Nanobody variants against FlgB

Target, flagellar basal body rod protein FlgB from Planctomycetota: MNLMSLITDNIAEILIKIVKFTQTRQKILIQNIINVQNPGFVPKELEVDEFSIVINNAVDEHIRNQRLVLHDTENIKFGHSGSIEVKPVVDEHGKKLLAQNQTEYIERQISKLWENSLNQKVAAELLRQKQGTIPIDY

Starting nanobody, numbered sequentially along the chain: QLQLVESGGGLVQAGGSMRLSCAASGTIFFMVMGWHRQAPGKQRELVAKIRYGDTTYDDSVKGRFTISRDNTKNTVYLQMNSLKVEDTAVYYCAAVNLFRSGFSYWGQGTQVTVSS

A model of the two together, with the target as the first chain:
Amino acid sequence: MNLMSLITDNIAEILIKIVKFTQTRQKILIQNIINVQNPGFVPKELEVDEFSIVINNAVDEHIRNQRLVLHDTENIKFGHSGSIEVKPVVDEHGKKLLAQNQTEYIERQISKLWENSLNQKVAAELLRQKQGTIPIDY
Amino acid sequence: QLQLVESGGGLVQAGGSMRLSCAASGTIFFMVMGWHRQAPGKQRELVAKIRYGDTTYDDSVKGRFTISRDNTKNTVYLQMNSLKVEDTAVYYCAAVNLFRSGFSYWGQGTQVTVSS
């Protein structure tokens, strides 16, 4: 049996964080779309690079030391009860695009929403597979 | 900064097989990995992409090429079967963070030459 090839409890916990992150991001992206005609609206985004770095480092730590470490960042805080708090930031690129080309702005938000939904679906499916792949006690 | 190094390229007869490898300097577990190719005088094009276990292929290589990954070795593979002269190109390994679109990390490429 190769324990490194299984979805471990630590990997499952990371997948839960991914699902929660994508849920929060979905709300932000939908708000960016529905407020496109709202004067003075400032589009927001989550710090996806910060999150990706934390997740990749957590996988590296799990591979090396068999423990889960999720370091807080400036915009992302991990709670002791499995919670995640994500601080939205101004989407500077989206803000500029909204002022210059509303059609391209909407297309970009929709593209992000599709990609975010795919990430959520895949993470949730891997979690479902973990629940159905309970090791048989030998 | 993630570094990607391709290997496994070379000369192969048409109809033959070849396996490319891409070693990453860090974890690729939650990254989208891809293979692109650039034939002489042509633009770089996506060949195959893998997100977790979800794979996508260009129509010209479906059924012949297989992308796979070994997350414990931080390595991505491209198994190329039934090679054609048209598959001759420089093949690049690429990566992007899970929540981004468009590849941000690139290898230097490996030459694949298919002779008739």

All structures and effects on binding described here are computed, not measured.

1. The variant p.Arg51Tyr + p.Leu98Val underperforms the starting design in silico. In the start, CDR2 Arg51 forms a salt bridge with target Glu115, lies against Leu118 and hydrogen-bonds to Asn119, which also bonds to the backbone of CDR3 Leu98. The variant cannot be placed reliably on FlgB. Removing the charge may contribute, but neither swap is isolated. The start remains the incumbent.

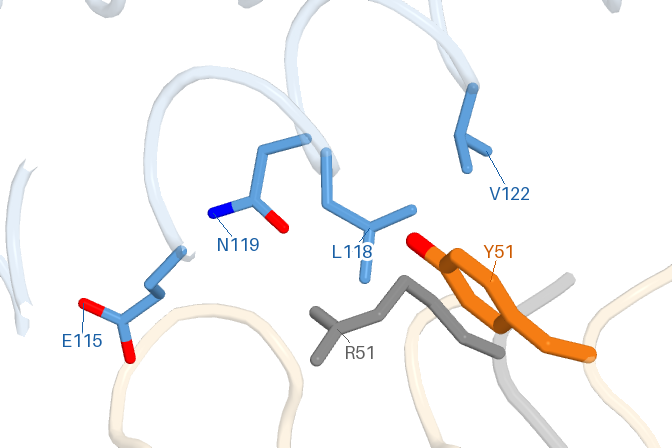
The p.Arg51Tyr swap, old side chain in gray and new in orange, with target Glu115, Leu118, Asn119 and Val122 in blue. These views use one predicted model apiece and draw its polar contacts as dashes; some don't hold up in repeat predictions, and the text doesn't count them.

2. Combining p.Phe30Tyr + p.Leu98Lys gives a predicted loss. The incumbent's CDR1 Phe30 sits among target Ile14, Leu15, Ile18, Ile55 and Val59, a hydrophobic helical surface. A hydroxyl there, or a charge at binder position 98, could be costly to bury, though the variant's binding mode is too uncertain to tell. Both swaps are dropped.

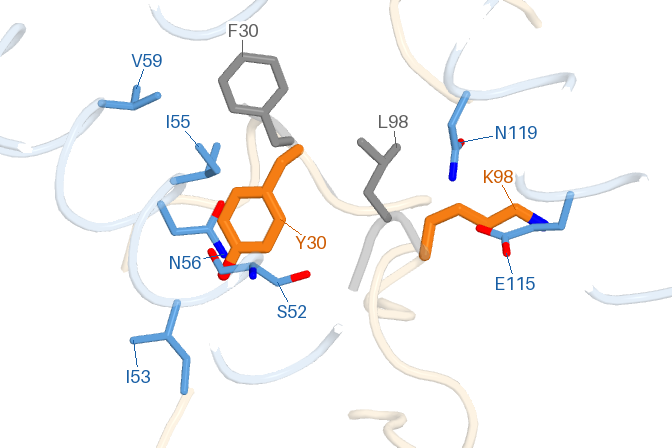
The p.Phe30Tyr + p.Leu98Lys variant laid onto the incumbent's pose, with target residues including Ile55, Val59, Glu115 and Asn119.

3. With p.Phe30Leu + p.Gly53Asp, predicted affinity rises. The smaller Leu30 keeps target Ile18 and Val59 but gives up Ile14, Leu15 and Ile55. CDR2 position 53 makes no lasting contact as either residue, while binder Asn97 gains a hydrogen bond to target Asn56. That bond may help, but the contacts do not establish which swap is responsible. Both enter the incumbent.

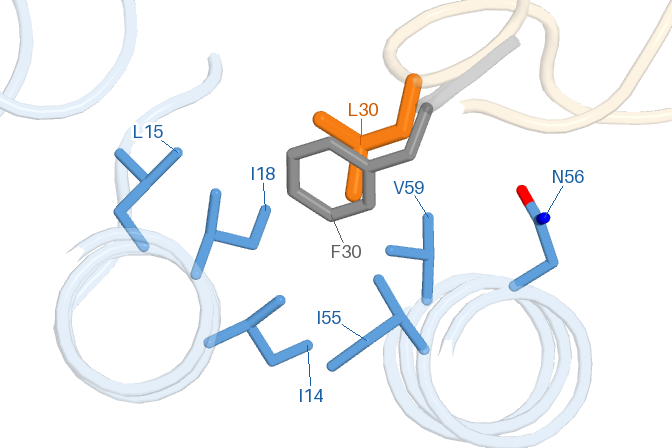
The p.Phe30Leu swap with target Ile14, Leu15, Ile18, Ile55, Asn56 and Val59.

4. The pair p.Arg51Ile + p.Phe99Leu is predicted to impair binding severely. Isoleucine cannot reproduce Arg51's polar bonds to target Glu115 and Asn119. Leucine replaces the CDR3 ring that rests against target Phe21, Thr22, Val48, Phe51 and Asn119. No dependable complex emerges, and the two possible costs cannot be separated. The incumbent stays.

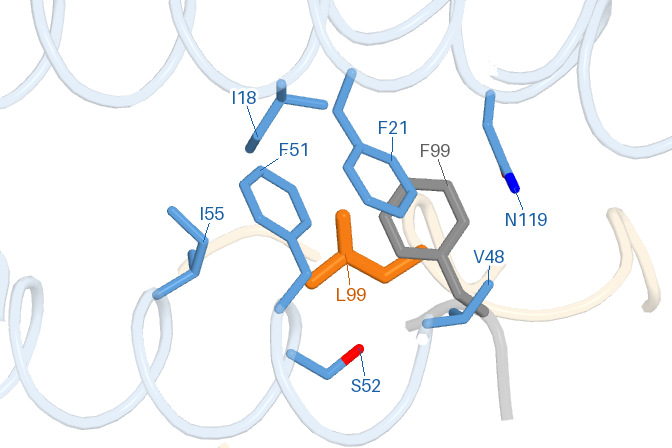
The p.Phe99Leu swap among target residues including Phe21, Val48, Phe51 and Asn119.

5. On its own, p.Met31Ser produces a large predicted loss. CDR1 Met31 only grazes target Asn56, and the serine variant has no well-defined placement. Direct contacts do not explain the result; methionine may support the shape of the binding loops in a way a small polar residue cannot. Met31 is retained.

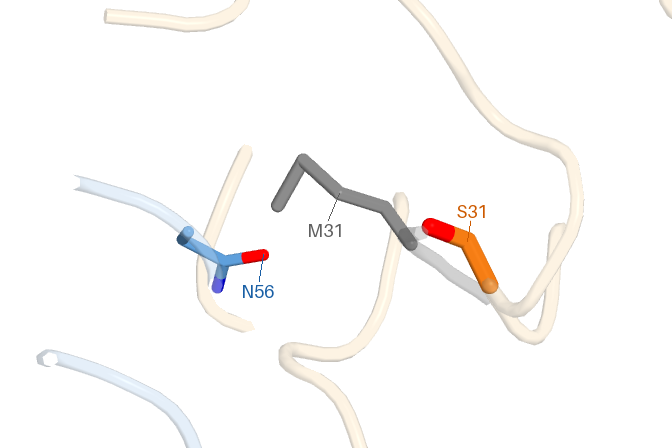
The p.Met31Ser swap beside target Asn56.

6. After p.Leu30Val + p.Arg100Tyr, predicted affinity is essentially unchanged. The nanobody shifts, and position 30 trades target Ile18 and Val59 for Ile55 and Asn56. CDR3 Arg100's salt bridge to target Asp49 gives way to tyrosine packing against Val48. Binder Asn71 also leaves target Leu6, and binder Asn97 loses its bond to Asn56. The new packing may offset these losses, but neither swap is adopted.

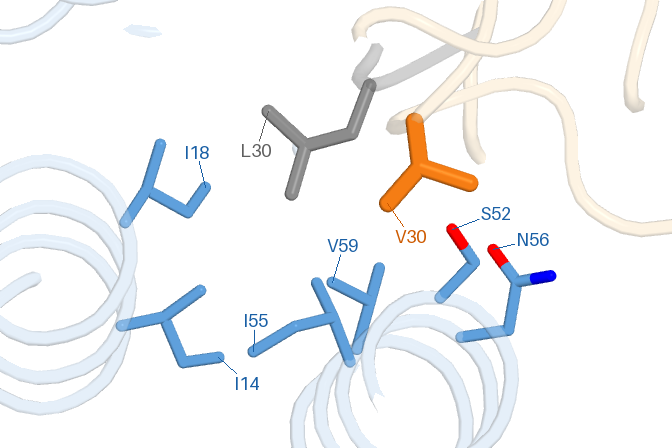
The p.Leu30Val swap with target residues including Ile18, Ile55, Asn56 and Val59.

7. The variant p.Leu30Phe + p.Leu98Gln outperforms the incumbent in silico. The restored Phe30 again reaches target Ile14, Leu15 and Ile55 alongside Ile18 and Val59. Where the incumbent's Leu98 only brushes target Asn119, Gln98 rests against it and forms a backbone hydrogen bond. Binder Asn97 switches its bond from target Asn56 to Asp49, while binder Thr27 and Arg100 gain packing against target Asn56 and Val48, respectively. Fuller hydrophobic coverage and a polar neighbor for Asn119 are both plausible contributors. The swaps are carried forward together.

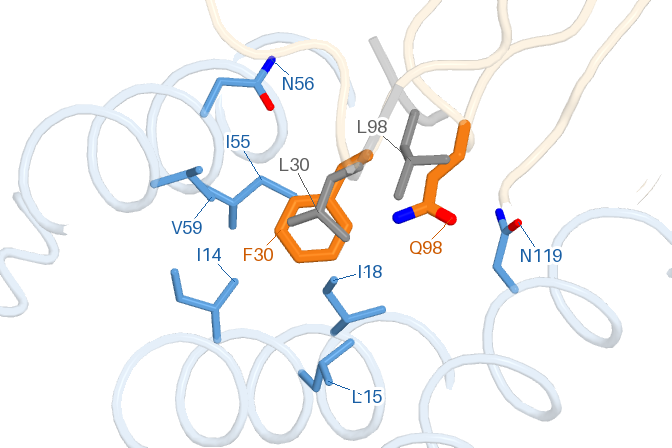
The p.Leu30Phe + p.Leu98Gln swaps with target residues including Ile14, Leu15, Ile18, Ile55, Val59 and Asn119.

8. With p.Phe99Arg, predicted affinity falls sharply. The incumbent's Phe99 is surrounded by target Ile18, Phe21, Val48, Phe51 and Ile55, and its backbone bonds to Arg25. The arginine variant finds no convincing binding mode, probably because this nonpolar pocket offers little compensation for burying a charge. Phe99 stays.

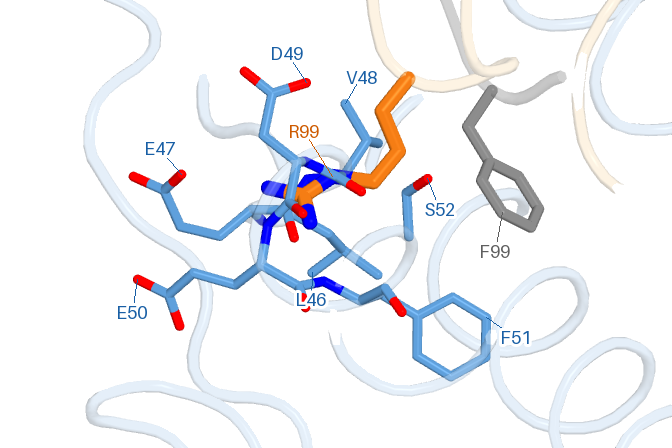
The p.Phe99Arg variant laid onto the incumbent's pose, with target residues Leu46 through Ser52.

9. Introducing p.Asp54Arg + p.Gln98Met is roughly neutral in silico. CDR2 Asp54 has no persistent partner, whereas Arg54 reaches target Leu118 and Val122. Met98 preserves the packing and backbone bond to target Asn119 and adds Ile18, so that bond does not require glutamine. The added contacts bring no clear predicted benefit, and the incumbent is kept.

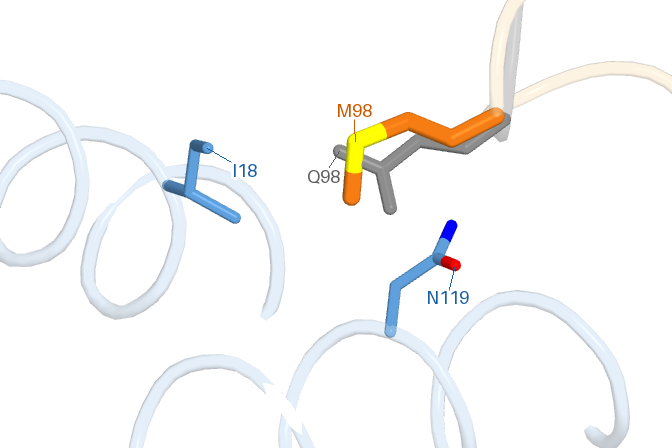
The p.Gln98Met swap with target Ile18 and Asn119.

10. The single swap p.Gly102Glu yields a large predicted gain. Neither residue at this CDR3 position holds a contact with FlgB, but the nanobody repositions. Binder Phe29 picks up target Leu126, while binder Tyr52 leaves Leu126 and hydrogen-bonds to target Asn119. Binder Phe30 loses target Ile14 and Val59. The effect appears indirect, perhaps through a less flexible loop or altered charge. Glu102 joins the incumbent.

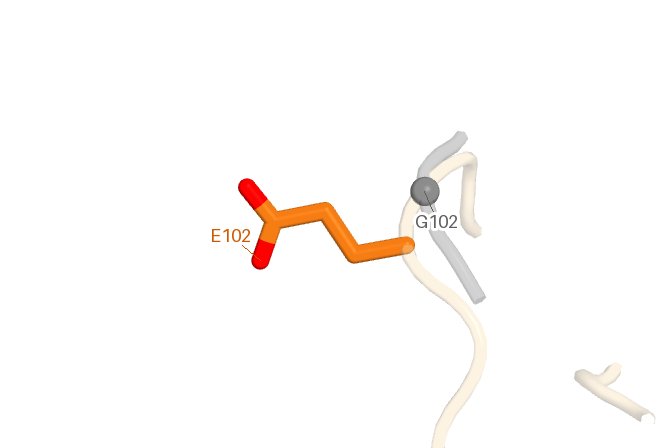
The p.Gly102Glu swap, with no target residue near enough to draw.

11. Together, p.Gly26Arg + p.Arg51Leu are predicted to impair binding. CDR1 Gly26 scarcely meets target Asp60, whereas Arg26 forms a salt bridge with it and a hydrogen bond to Asn57. Leu51 loses arginine's packing against target Leu118 and only skims Asn119. As the binder moves, its Phe29 exchanges target Leu126 for Leu6 and Ile11, its Phe30 regains Ile14, and its Tyr52 loses the Asn119 bond. The losses seem to outweigh the new contacts, and neither swap is kept.

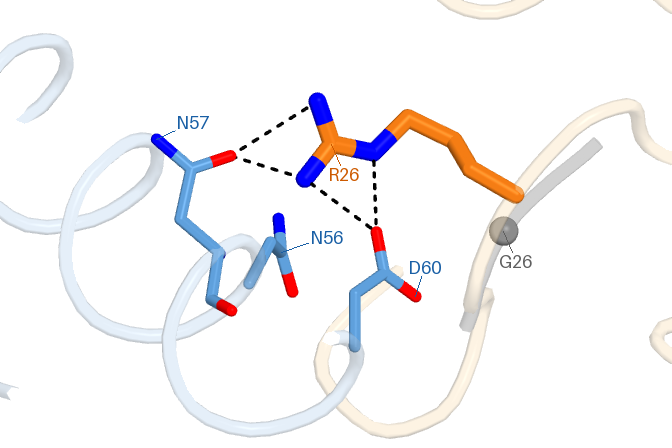
The p.Gly26Arg swap with target Asn56, Asn57 and Asp60.

12. For p.Phe29Trp + p.Tyr52Arg, the result is a large predicted loss. In the incumbent, Phe29 touches target Leu126, and Tyr52 lies against target Val122 while bonding to Asn119. The variant's position on FlgB is unresolved. Extra bulk at 29 or a flexible, charged chain at 52 could each disturb the fit to this helix. The incumbent holds.

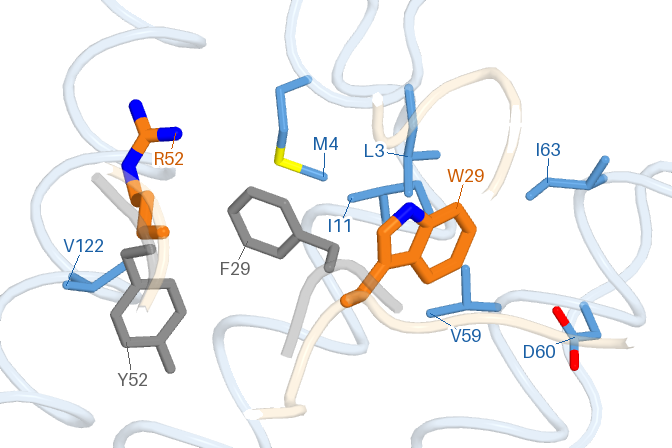
The p.Phe29Trp + p.Tyr52Arg variant laid onto the incumbent's pose, with target residues including Ile11, Val59, Asp60 and Val122.

13. Alone, p.Tyr52Asn underperforms by a wide margin in silico. Asn52 loses the hydrogen bond to target Asn119 and hardly reaches Val122. Binder Phe29 leaves target Leu126, although binder Phe30 recovers Ile14 and Val59. Asparagine can form hydrogen bonds, but it probably lacks the reach and packing surface needed here. Tyr52 is retained.

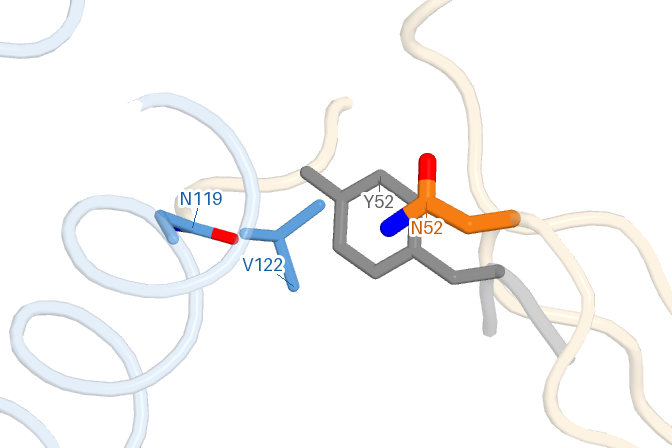
The p.Tyr52Asn swap with target Asn119 and Val122.

14. With p.Gln98Leu + p.Phe99Leu, predicted affinity falls. In a shifted complex, Leu98 leaves target Asn119 for Ile18, Phe51 and Ile55, with a backbone bond to Ser52. Leu99 keeps phenylalanine's partners. Binder Phe29 moves from target Leu126 to Ile11, and binder Phe30 regains Ile14 and Val59. The hydrogen bonds from binder Tyr52 to target Asn119 and binder Asn97 to target Asp49 disappear. The extra hydrophobic contact apparently fails to replace these polar links, though neither swap can be blamed alone. Both are dropped.

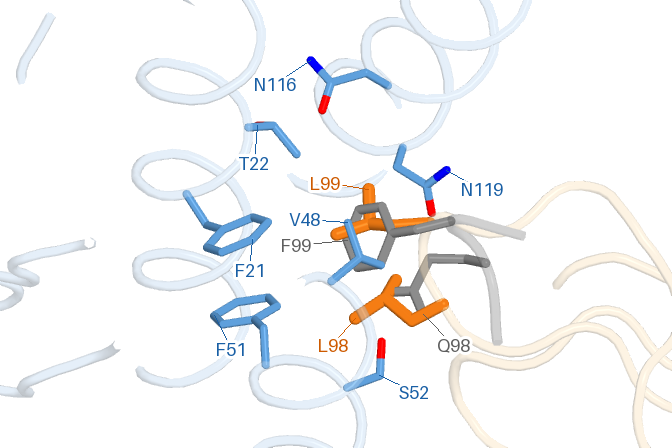
The p.Gln98Leu + p.Phe99Leu swaps with target residues including Phe21, Val48, Phe51, Ser52 and Asn119.

15. The swap p.Arg100Ser is predicted to impair binding greatly. Serine loses the salt bridge to target Asp49 and makes only glancing contact with it and Val48. Binder Phe29 trades target Leu126 for Leu6, and binder Phe30 regains Ile14 and Val59. Since tyrosine is tolerated in variant 6, albeit with another swap and an earlier incumbent, the likely problem is that serine supplies neither charge pairing nor substantial packing. Arg100 stays.

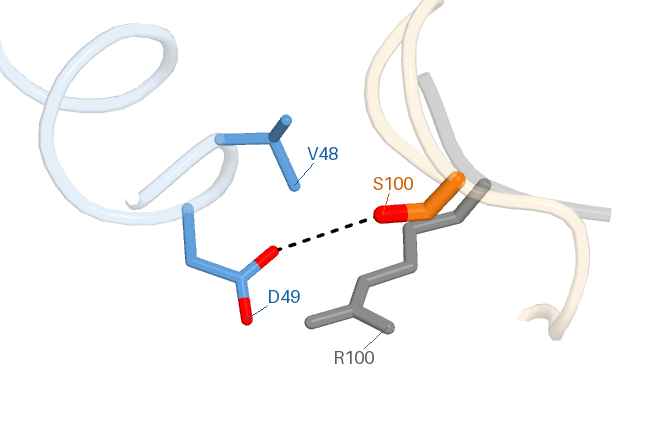
The p.Arg100Ser swap with target Val48 and Asp49.

The best design overall is variant 10, which differs from the start by p.Gly53Asp + p.Leu98Gln + p.Gly102Glu. It far outperforms the start in silico and has a confidently modelled interface.

Final sequence: QLQLVESGGGLVQAGGSMRLSCAASGTIFFMVMGWHRQAPGKQRELVAKIRYDDTTYDDSVKGRFTISRDNTKNTVYLQMNSLKVEDTAVYYCAAVNQFRSEFSYWGQGTQVTVSS

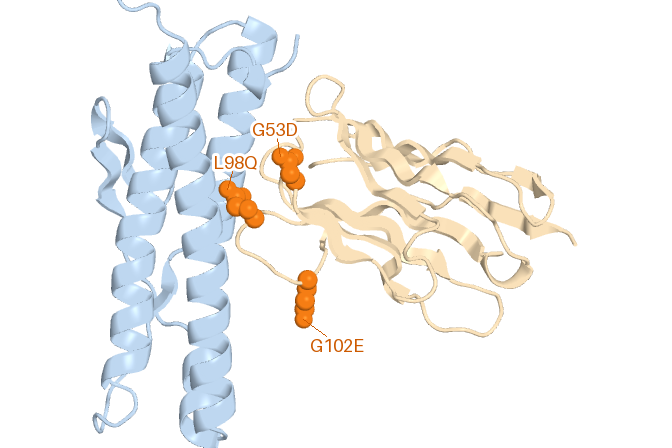
The whole final complex, with FlgB in pale blue, the nanobody in pale orange and the side chains that differ from the start as orange spheres.

Against FlgB, the predictions favor hydrophobic anchors bordered by well-placed polar groups. Binder Phe99 fills the pocket at target Phe21, Val48 and Phe51. Binder Phe30 covers target Leu15, Ile18 and Ile55, although smaller hydrophobic residues are tolerated there in paired swaps. Along the helix bearing target Asn119, the favored arrangement has binder Tyr52 and the backbone of Gln98 bonding to that residue, with Arg51 and Phe29 against target Leu118 and Leu126. Target Asp49 is served by binder Asn97 and the long, positive Arg100, while binder Thr27 meets target Asp60 and framework Thr72 touches the target's N-terminus.

The predictions also favor Met31 and Glu102 in the binder despite their little or no direct contact. They argue against a positive charge at 99, short polar side chains at 31, 52 or 100, and added contacts that come at the expense of the hydrogen bonds to target Asn119.